# Changes to a minibinder against a thioredoxin domain-containing protein

The target was a thioredoxin domain-containing protein.

Target sequence: MSVAQSHLDFPSNLPVPVDDGACAHLNGITLPSFTLTSTSAGTVDLSSLKGLTIVFCYPRTGAPGETVPESWNLIPGARGCTPQACSFRDTSAELRGLGVSHIFGFSTQDTAYQAELKERLHLPYDLLSDEELKWAEALKLPTFEWEGRRLVKRLAIAVEDGKIVKTWYPIFPPDRSAHEVIEWLKGAKKASE

Starting binder sequence: QETIPERIQRRLRERGYSPSLEQAERAYRYVRAYYGRRAYGREYDLDDEEDLIEAGALAVYDF

Computed backbone of the complex, before any changes:
């Protein structure tokens, strides 16, 4: 049996994350004032930004010199950081046309890892680093352990003038993340007409 | 004649990366096993060799 033919018959093998309620507290909170290192060589304080900001959080990406272990595919919601980032890249013009002022990715990887990803994928938005998990812990974001490190689970938030107004968690499949944001924005626009 | 994993490896080398053949093979298996209606910002046609190679190249470092 050829690999191409057997693939067409495979069921989905990536485990689907279950909503465990870990983000139920997020809607309506005011973000703490906190500076995050950005791939733009500066810092960003999400609480101080004006307008609508979309932040998508991902566990981690790989870099040259790393091998993706097969066991990563077994962790619900972990695999797919590249598809998520690409979906925001490919919809970024539409998101901005729908009123999004800022788009960021967020993870606990350092800025050097994030800069490599931004360059390799040609991302038109910056990535924010919380290497010490300080922002994640202040917000009580859901995390999991991988090889002795805590990683943030995949989620997204919409922030308007420093307040969280919408949360997406869990996110699956990862490449639908940006489309769920677009659907939300279009629903809000249709309701206001 | 190059295999698809060898083509994935070569494409990444042309882009300045140095993946092992094993990494390319793992990426190829991942693309074949988990590719559905969408991947990496677009749908890929797994019957199209160029789509396979590109999806595989994106998958090599996709944790």
């Amino acid at each position: 049996m050829s690999v191409a033919q057997s693939h067409l018959d495979f069921p989905s093998n990536l485990p689907v994350p279950v909503d465990d309620g870990a983000c139920a507290h997020l809607n309506g909170i005011t973000l703490p004032s906190f500076t995050l290192t950005s791939t733009s060589a500066g810092t960003v304080d999400l609480s101080s930004l004006k307008g609508l900001t979309i932040v998508f959080c991902y566990p981690r990406t790989g870099a040259p010199g790393e091998t993706v272990p097969e066991s990563w595919n077994l962790i619900p919601g972990a695999r797919g950081c590249t598809p998520q980032a690409c979906s925001f890249r490919d919809t970024s013009a539409e998101l901005r046309g729908l009123g999004v002022s800022h788009i960021f990715g967020f993870s606990t990887q350092d800025t050097a890892y994030q800069a490599e990803l931004k360059e390799r994928l040609h991302l038109p938005y910056d990535l924010l680093s919380d290497e010490e998990l300080k922002w994640a812990e202040a917000l009580k974001l859901p995390t999991f352990e991988w090889e002795g490190r805590r990683l943030v689970k995949r989620l997204a938030i919409a922030v308007e003038d420093g307040k969280i107004v919408k949360t997406w968690y869990p996110i699956f499949p990862p490449d639908r993340s940006a489309h769920e944001v677009i659907e939300w924005l279009k629903g809000a626009k249709k309701a206001s007409e | 004649q190059e295999t698809i994993p060898e083509r994935i490896q070569r494409r990444l080398r042309e882009r300045g990366y140095s993946p092992s053949l094993e990494q390319a093979e793992r990426a190829y298996r991942y693309v074949r096993a988990y590719y559905g209606r969408r991947a990496y910002g677009r749908e890929y046609d797994l019957d199209d060799e160029e789509d396979l190679i590109e999806a595989g190249a994106l998958a090599v470092y996709d944790f």

All structures and binding effects described here were predicted by computation, not measured in a laboratory.

## Step 1: Asp62 to Phe, Phe63 to Asp

Swapping the binder's last two residues greatly reduced predicted binding. Asp62 had formed a salt bridge with target Arg79 and hydrogen bonds to the backbone of Cys81 and Thr82, while Phe63 sat in a target pocket including Val68, Pro69 and Trp72. The variant could not be placed reliably, probably because charge and ring each faced the other's partners. The starting design remained the current lead.

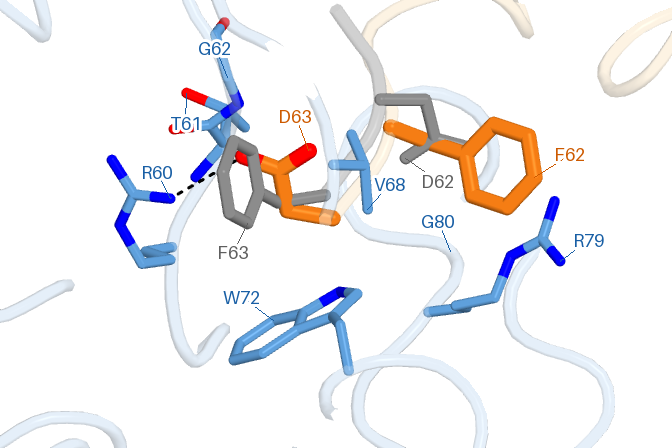
Asp62 to Phe and Phe63 to Asp, with old side chains gray, new ones orange, and target residues, including Trp72 and Arg79, blue. These views use one predicted model apiece and draw its polar contacts as dashes; the text follows the consensus of the predictions, so the two can differ.

## Step 2: Tyr40 to Trp, Leu58 to Ile

This pair was expected to hurt. The binder's loop residue Tyr40 had rested on target Thr82 and Pro83; in a shifted pose, the larger tryptophan met Leu14, Gly80, Pro83 and Pro174. Ile58, in the binder's third helix, packed against target Thr82. These added contacts did not explain the decline.

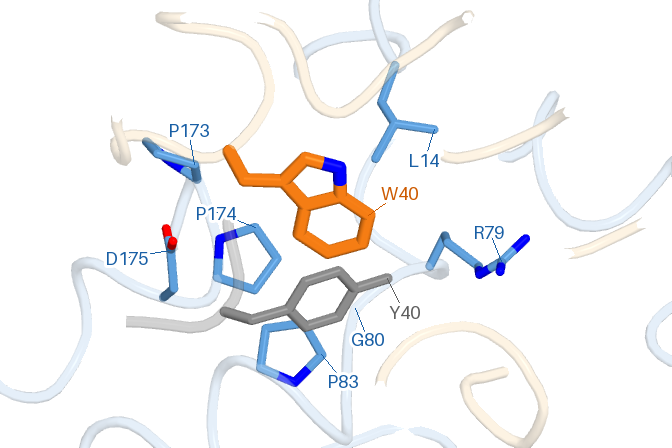
Tyr40 to Trp near target Leu14, Pro83 and Pro174, with the old binder laid onto the new pose.

## Step 3: Arg38 to Asn, Phe63 to Trp

The variant came out behind in the prediction. Neutral Asn38 lost the loop's salt bridge to target Asp175, while Trp63 stayed in the pocket and reached target Trp146. Either the missing charge or the bulkier ring could have been responsible.

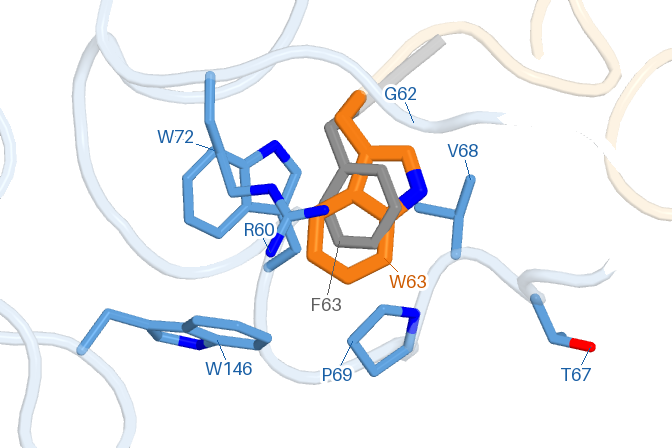
Phe63 to Trp among target Val68, Trp72 and Trp146.

## Step 4: Arg29 to Glu, Phe63 to Leu

Predicted binding fell sharply, and no dependable complex emerged. Arg29, in the binder's second helix, had paired with target Glu70, which glutamate might repel. Leucine may also have filled the target's Trp72 pocket less well than a flat ring.

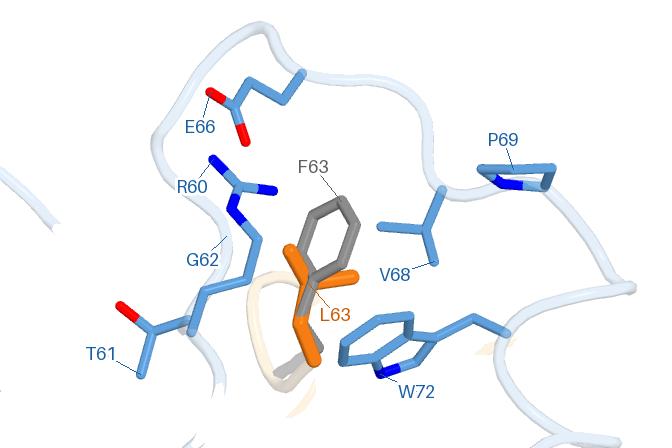
Phe63 to Leu beside target Val68, Pro69 and Trp72.

## Step 5: Gln23 to His, Arg26 to Asn

These changes were predicted to be very harmful. Both original second-helix residues had touched target Thr67, and they hydrogen-bonded to the backbone of Glu66 and Val68, respectively. The replacements may have lacked the reach, but their placement was uncertain.

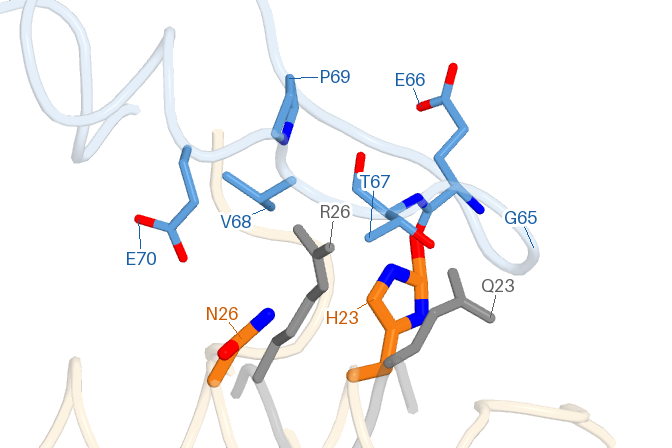
Gln23 to His and Arg26 to Asn near target Glu66, Thr67 and Val68.

## Step 6: Ala33 to Ser, Tyr34 to Ile

This design was expected to be a weaker binder. On the second helix, Ser33 gained packing and a backbone hydrogen bond with target Phe10, but Ile34 kept only target Leu14, losing Asn13 and Asn73. Packing also thinned elsewhere, perhaps outweighing the gain.

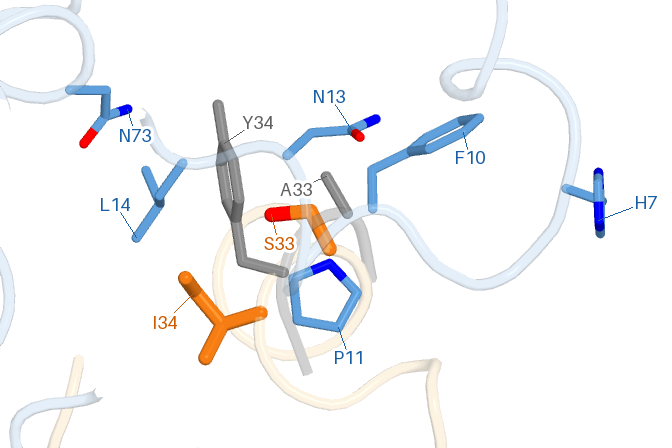
Ala33 to Ser and Tyr34 to Ile near target Phe10, Asn13 and Leu14.

## Step 7: Ala33 to Ser, Phe63 to Ile

The prediction put this pair far behind, without a trustworthy bound arrangement. Ser33 had allowed one in step 6, so suspicion fell on Ile63, whose branched side chain may have fitted the ring's pocket poorly.

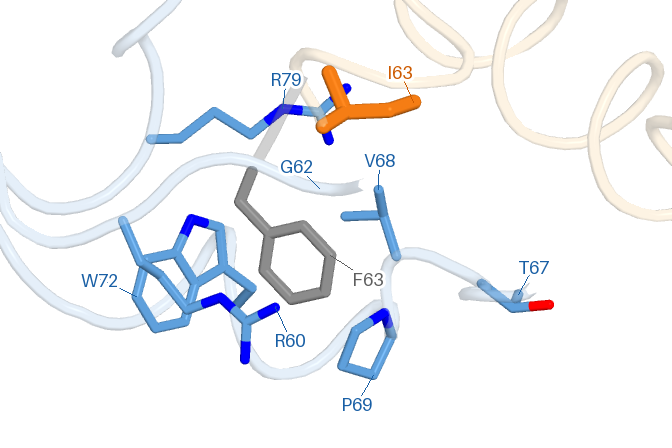
Phe63 to Ile near target Val68 and Trp72, with the variant laid onto the earlier design's pose.

## Step 8: Val60 to Ala, Tyr61 to Phe

Trimming these side chains greatly reduced predicted binding. Val60 had only grazed target Val68, while Tyr61 lay against target Gly62, Ala63, Pro64 and Arg120. The variant had no reliable pose, and the old contacts did not explain so large a loss.

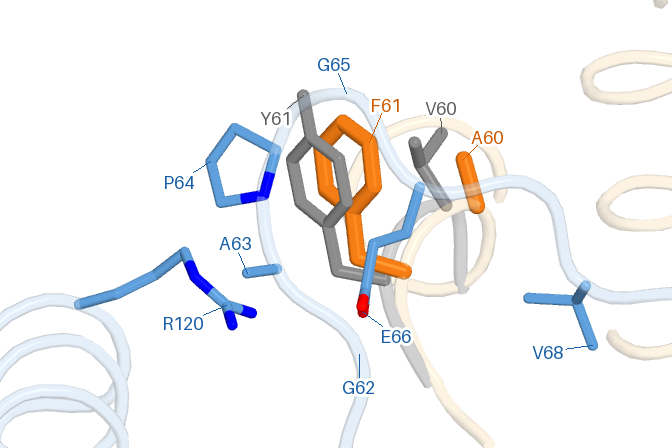
Val60 to Ala and Tyr61 to Phe near target Pro64, Val68 and Arg120.

## Step 9: Leu58 to Asp, Ala59 to His

Predicted binding improved greatly, and this design became the current lead. Leu58 had made little contact, whereas Asp58 formed a salt bridge with target Arg89 and packed against Cys86 and Leu121. His59 traded alanine's backbone hydrogen bond to target Arg79 for packing on Thr82 and Pro83.

The binder shifted, bringing its Tyr30 and Tyr34 onto target Pro83 and releasing target Thr67. The new charge pair and fuller packing plausibly both helped, though neither change was tested alone.

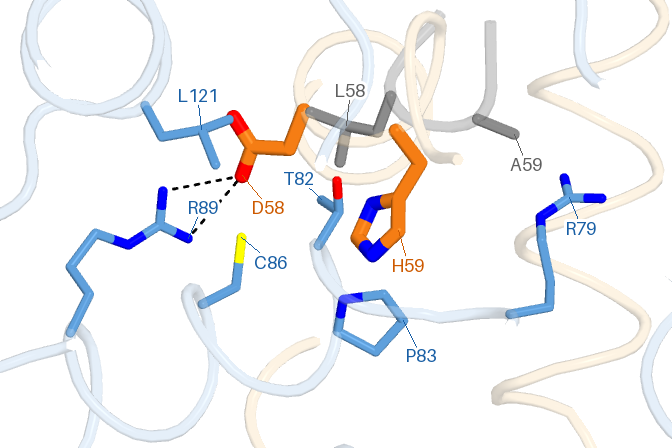
Leu58 to Asp and Ala59 to His near target Thr82, Pro83 and Arg89.

## Step 10: Arg42 to Gln, Asp62 to Ile

Against the new lead, this pair was expected to hurt badly. Loop residue Arg42 had only brushed target His179. Ile62 still touched target Thr82 but lost aspartate's hydrogen bonds there and its salt bridge to Arg79, making it the likelier cause.

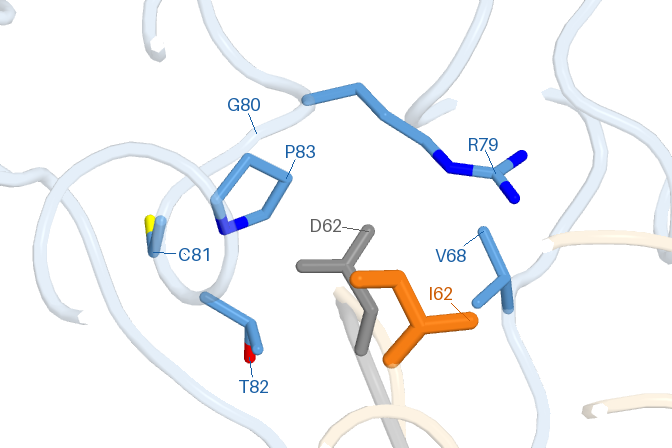
Asp62 to Ile beside target Arg79, Cys81 and Thr82.

## Step 11: Tyr17 to Phe, Tyr35 to Ile

A much weaker binder was predicted, with no convincing pose. Loop residue Tyr17 had leaned on target Pro64 and Arg120, and second-helix Tyr35 on target Asp175. Losing the first's hydroxyl or the second's ring could have mattered.

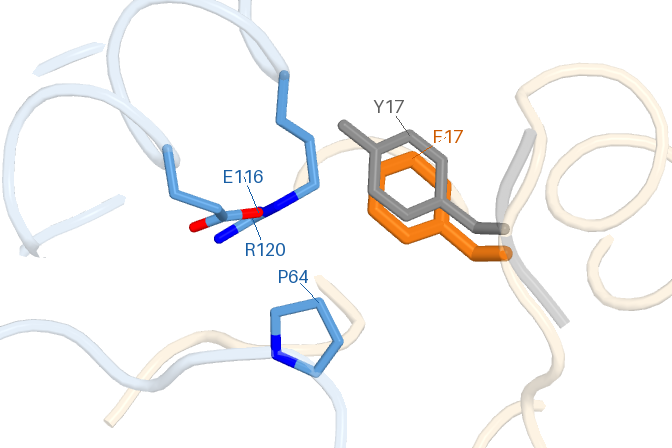
Tyr17 to Phe near target Pro64, Glu116 and Arg120.

## Step 12: Arg13 to Glu, Tyr34 to Val

The variant came out ahead in the prediction, and both changes joined the current lead. Val34 kept tyrosine's packing on target Pro11, Pro83 and Asp175 but gave up Pro174 and the hydrogen bonds to Asp175. Position 13, in the binder's first helix, made no lasting target contact in either form. The contacts left the gain unexplained.

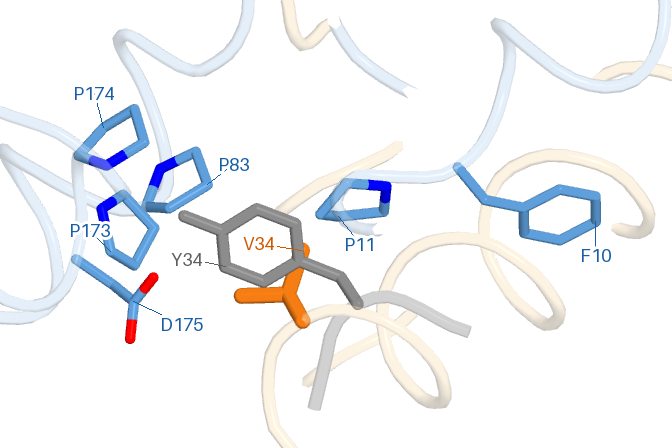
Tyr34 to Val beside target Pro11, Pro83 and Asp175.

## Step 13: Arg29 to Ile, Phe63 to Tyr

Predicted binding was essentially unchanged, and neither change was kept. Binder position 29 now only skimmed the target. Tyr63 retained most pocket contacts, losing target Trp146 and adding a backbone hydrogen bond with Gly80, which suggested that a similar six-membered ring was tolerated.

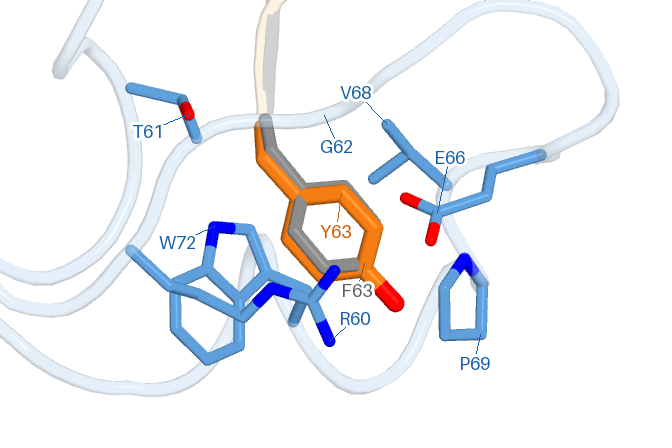
Phe63 to Tyr among target Arg60, Val68 and Trp72.

## Step 14: Glu43 to Leu, Phe63 to His

Together these were predicted to be very harmful. Leucine could not make the hydrogen bonds that loop residue Glu43 had formed with target Ser87 and His179. The smaller, more polar His63 hardly engaged the pocket, and the pose shifted. Both losses may have contributed.

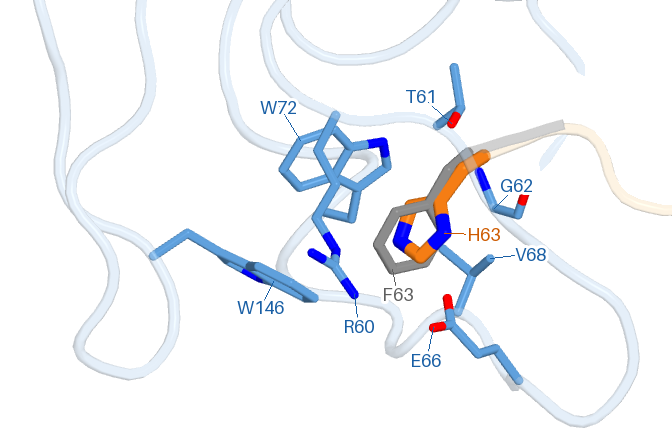
Phe63 to His near target Val68, Trp72 and Trp146.

## Step 15: Tyr30 to Arg, Arg38 to Lys

This design fell far behind in the prediction and could not be positioned with confidence. Second-helix Tyr30 had covered target Pro11, Arg79 and Pro83, where arginine might meet charge repulsion. Lys38 kept its charge but may have paired less well with target Asp175.

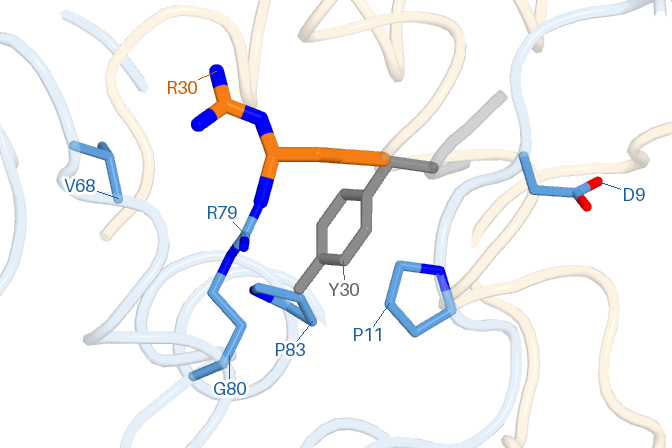
Tyr30 to Arg near target Pro11, Arg79 and Pro83.

## Step 16: Arg38 to His, Tyr61 to Trp

Predicted binding was strongly reduced. His38 hydrogen-bonded to target Asp175 in place of the salt bridge, while Trp61 kept tyrosine's packing partners. Binder Val34 and Tyr40 also lost contacts with Asp175, suggesting a loosened hold around that acid.

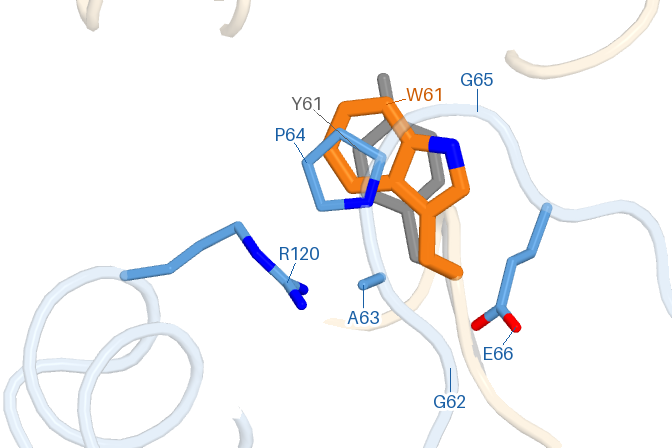
Tyr61 to Trp beside target Ala63, Pro64 and Arg120.

## Step 17: Glu13 to Arg, Tyr44 to Leu

This variant was expected to be a far weaker binder. Leu44 removed a loop hydrogen bond to target Arg89, and the pose shifted, taking binder Ala33 and Val34 off target Pro11. The restored Arg13 formed no stable target contact, though an indirect effect remained possible.

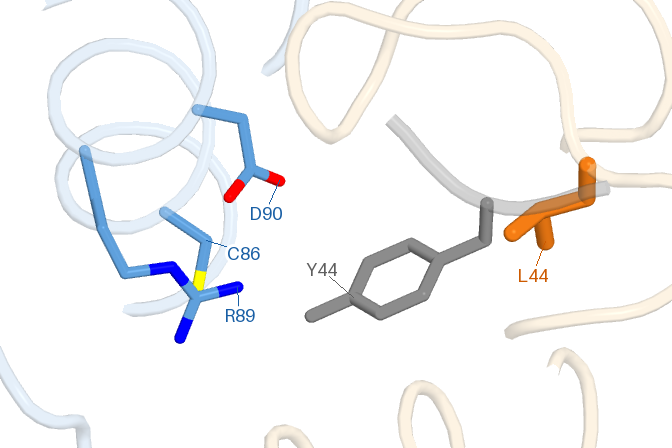
Tyr44 to Leu near target Cys86, Arg89 and Asp90.

## Step 18: Tyr35 to Ile, Phe63 to Tyr

Predicted binding dropped steeply. Ile35 pressed on target Pro83, which tyrosine had only grazed, while neighboring binder Val34 lost target Pro83 and Asp175. Tyr63 sat much as in step 13, where it seemed harmless, so Ile35 was the likelier cause.

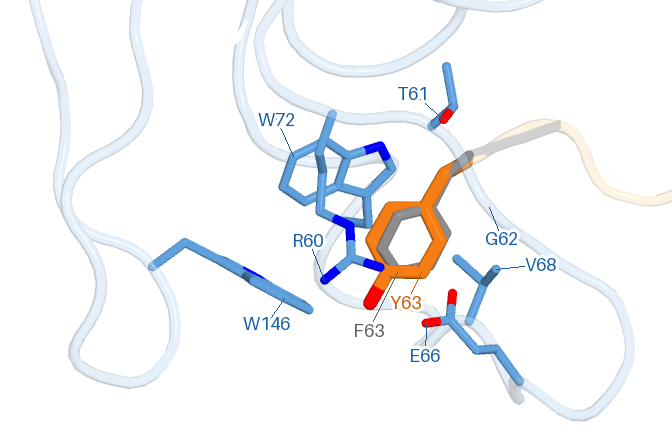
Phe63 to Tyr near target Val68, Trp72 and Trp146.

## The final design

The best design came from step 12 and carried Arg13 to Glu, Tyr34 to Val, Leu58 to Asp and Ala59 to His. Its predicted binding was greatly improved over the start, with a confidently modelled interface.

Final sequence: QETIPERIQRRLEERGYSPSLEQAERAYRYVRAVYGRRAYGREYDLDDEEDLIEAGADHVYDF

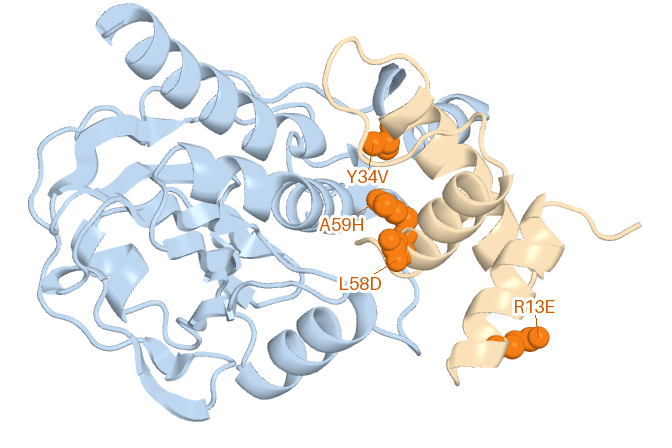
The final complex, with the target pale blue, the binder pale orange and side chains that differ from the start as orange spheres.

## What this target wants from a binder

The predictions favored a binder ending in an acid and an aromatic ring: Asp62 against target Arg79, Cys81 and Thr82, and Phe63, or possibly tyrosine, in the target's Trp72 pocket. They also favored Asp58 and His59 together, facing target Arg89 and Pro83.

Around these, the preferred binder packed Tyr30 and Val34 on target Pro11 and Pro83, and Tyr17 and Tyr61 on target Pro64 and Arg120. Its Arg38, Glu43 and Tyr44 supplied polar partners for target Asp175, Ser87 and Arg89, respectively.

Because changes came in pairs, individual preferences remained inferences. The predictions argued against hydrophobic residues at binder position 62, against aliphatic, acidic or histidine side chains at 63, against isoleucine at 35, and against giving up the loop's salt bridge and hydrogen bonds.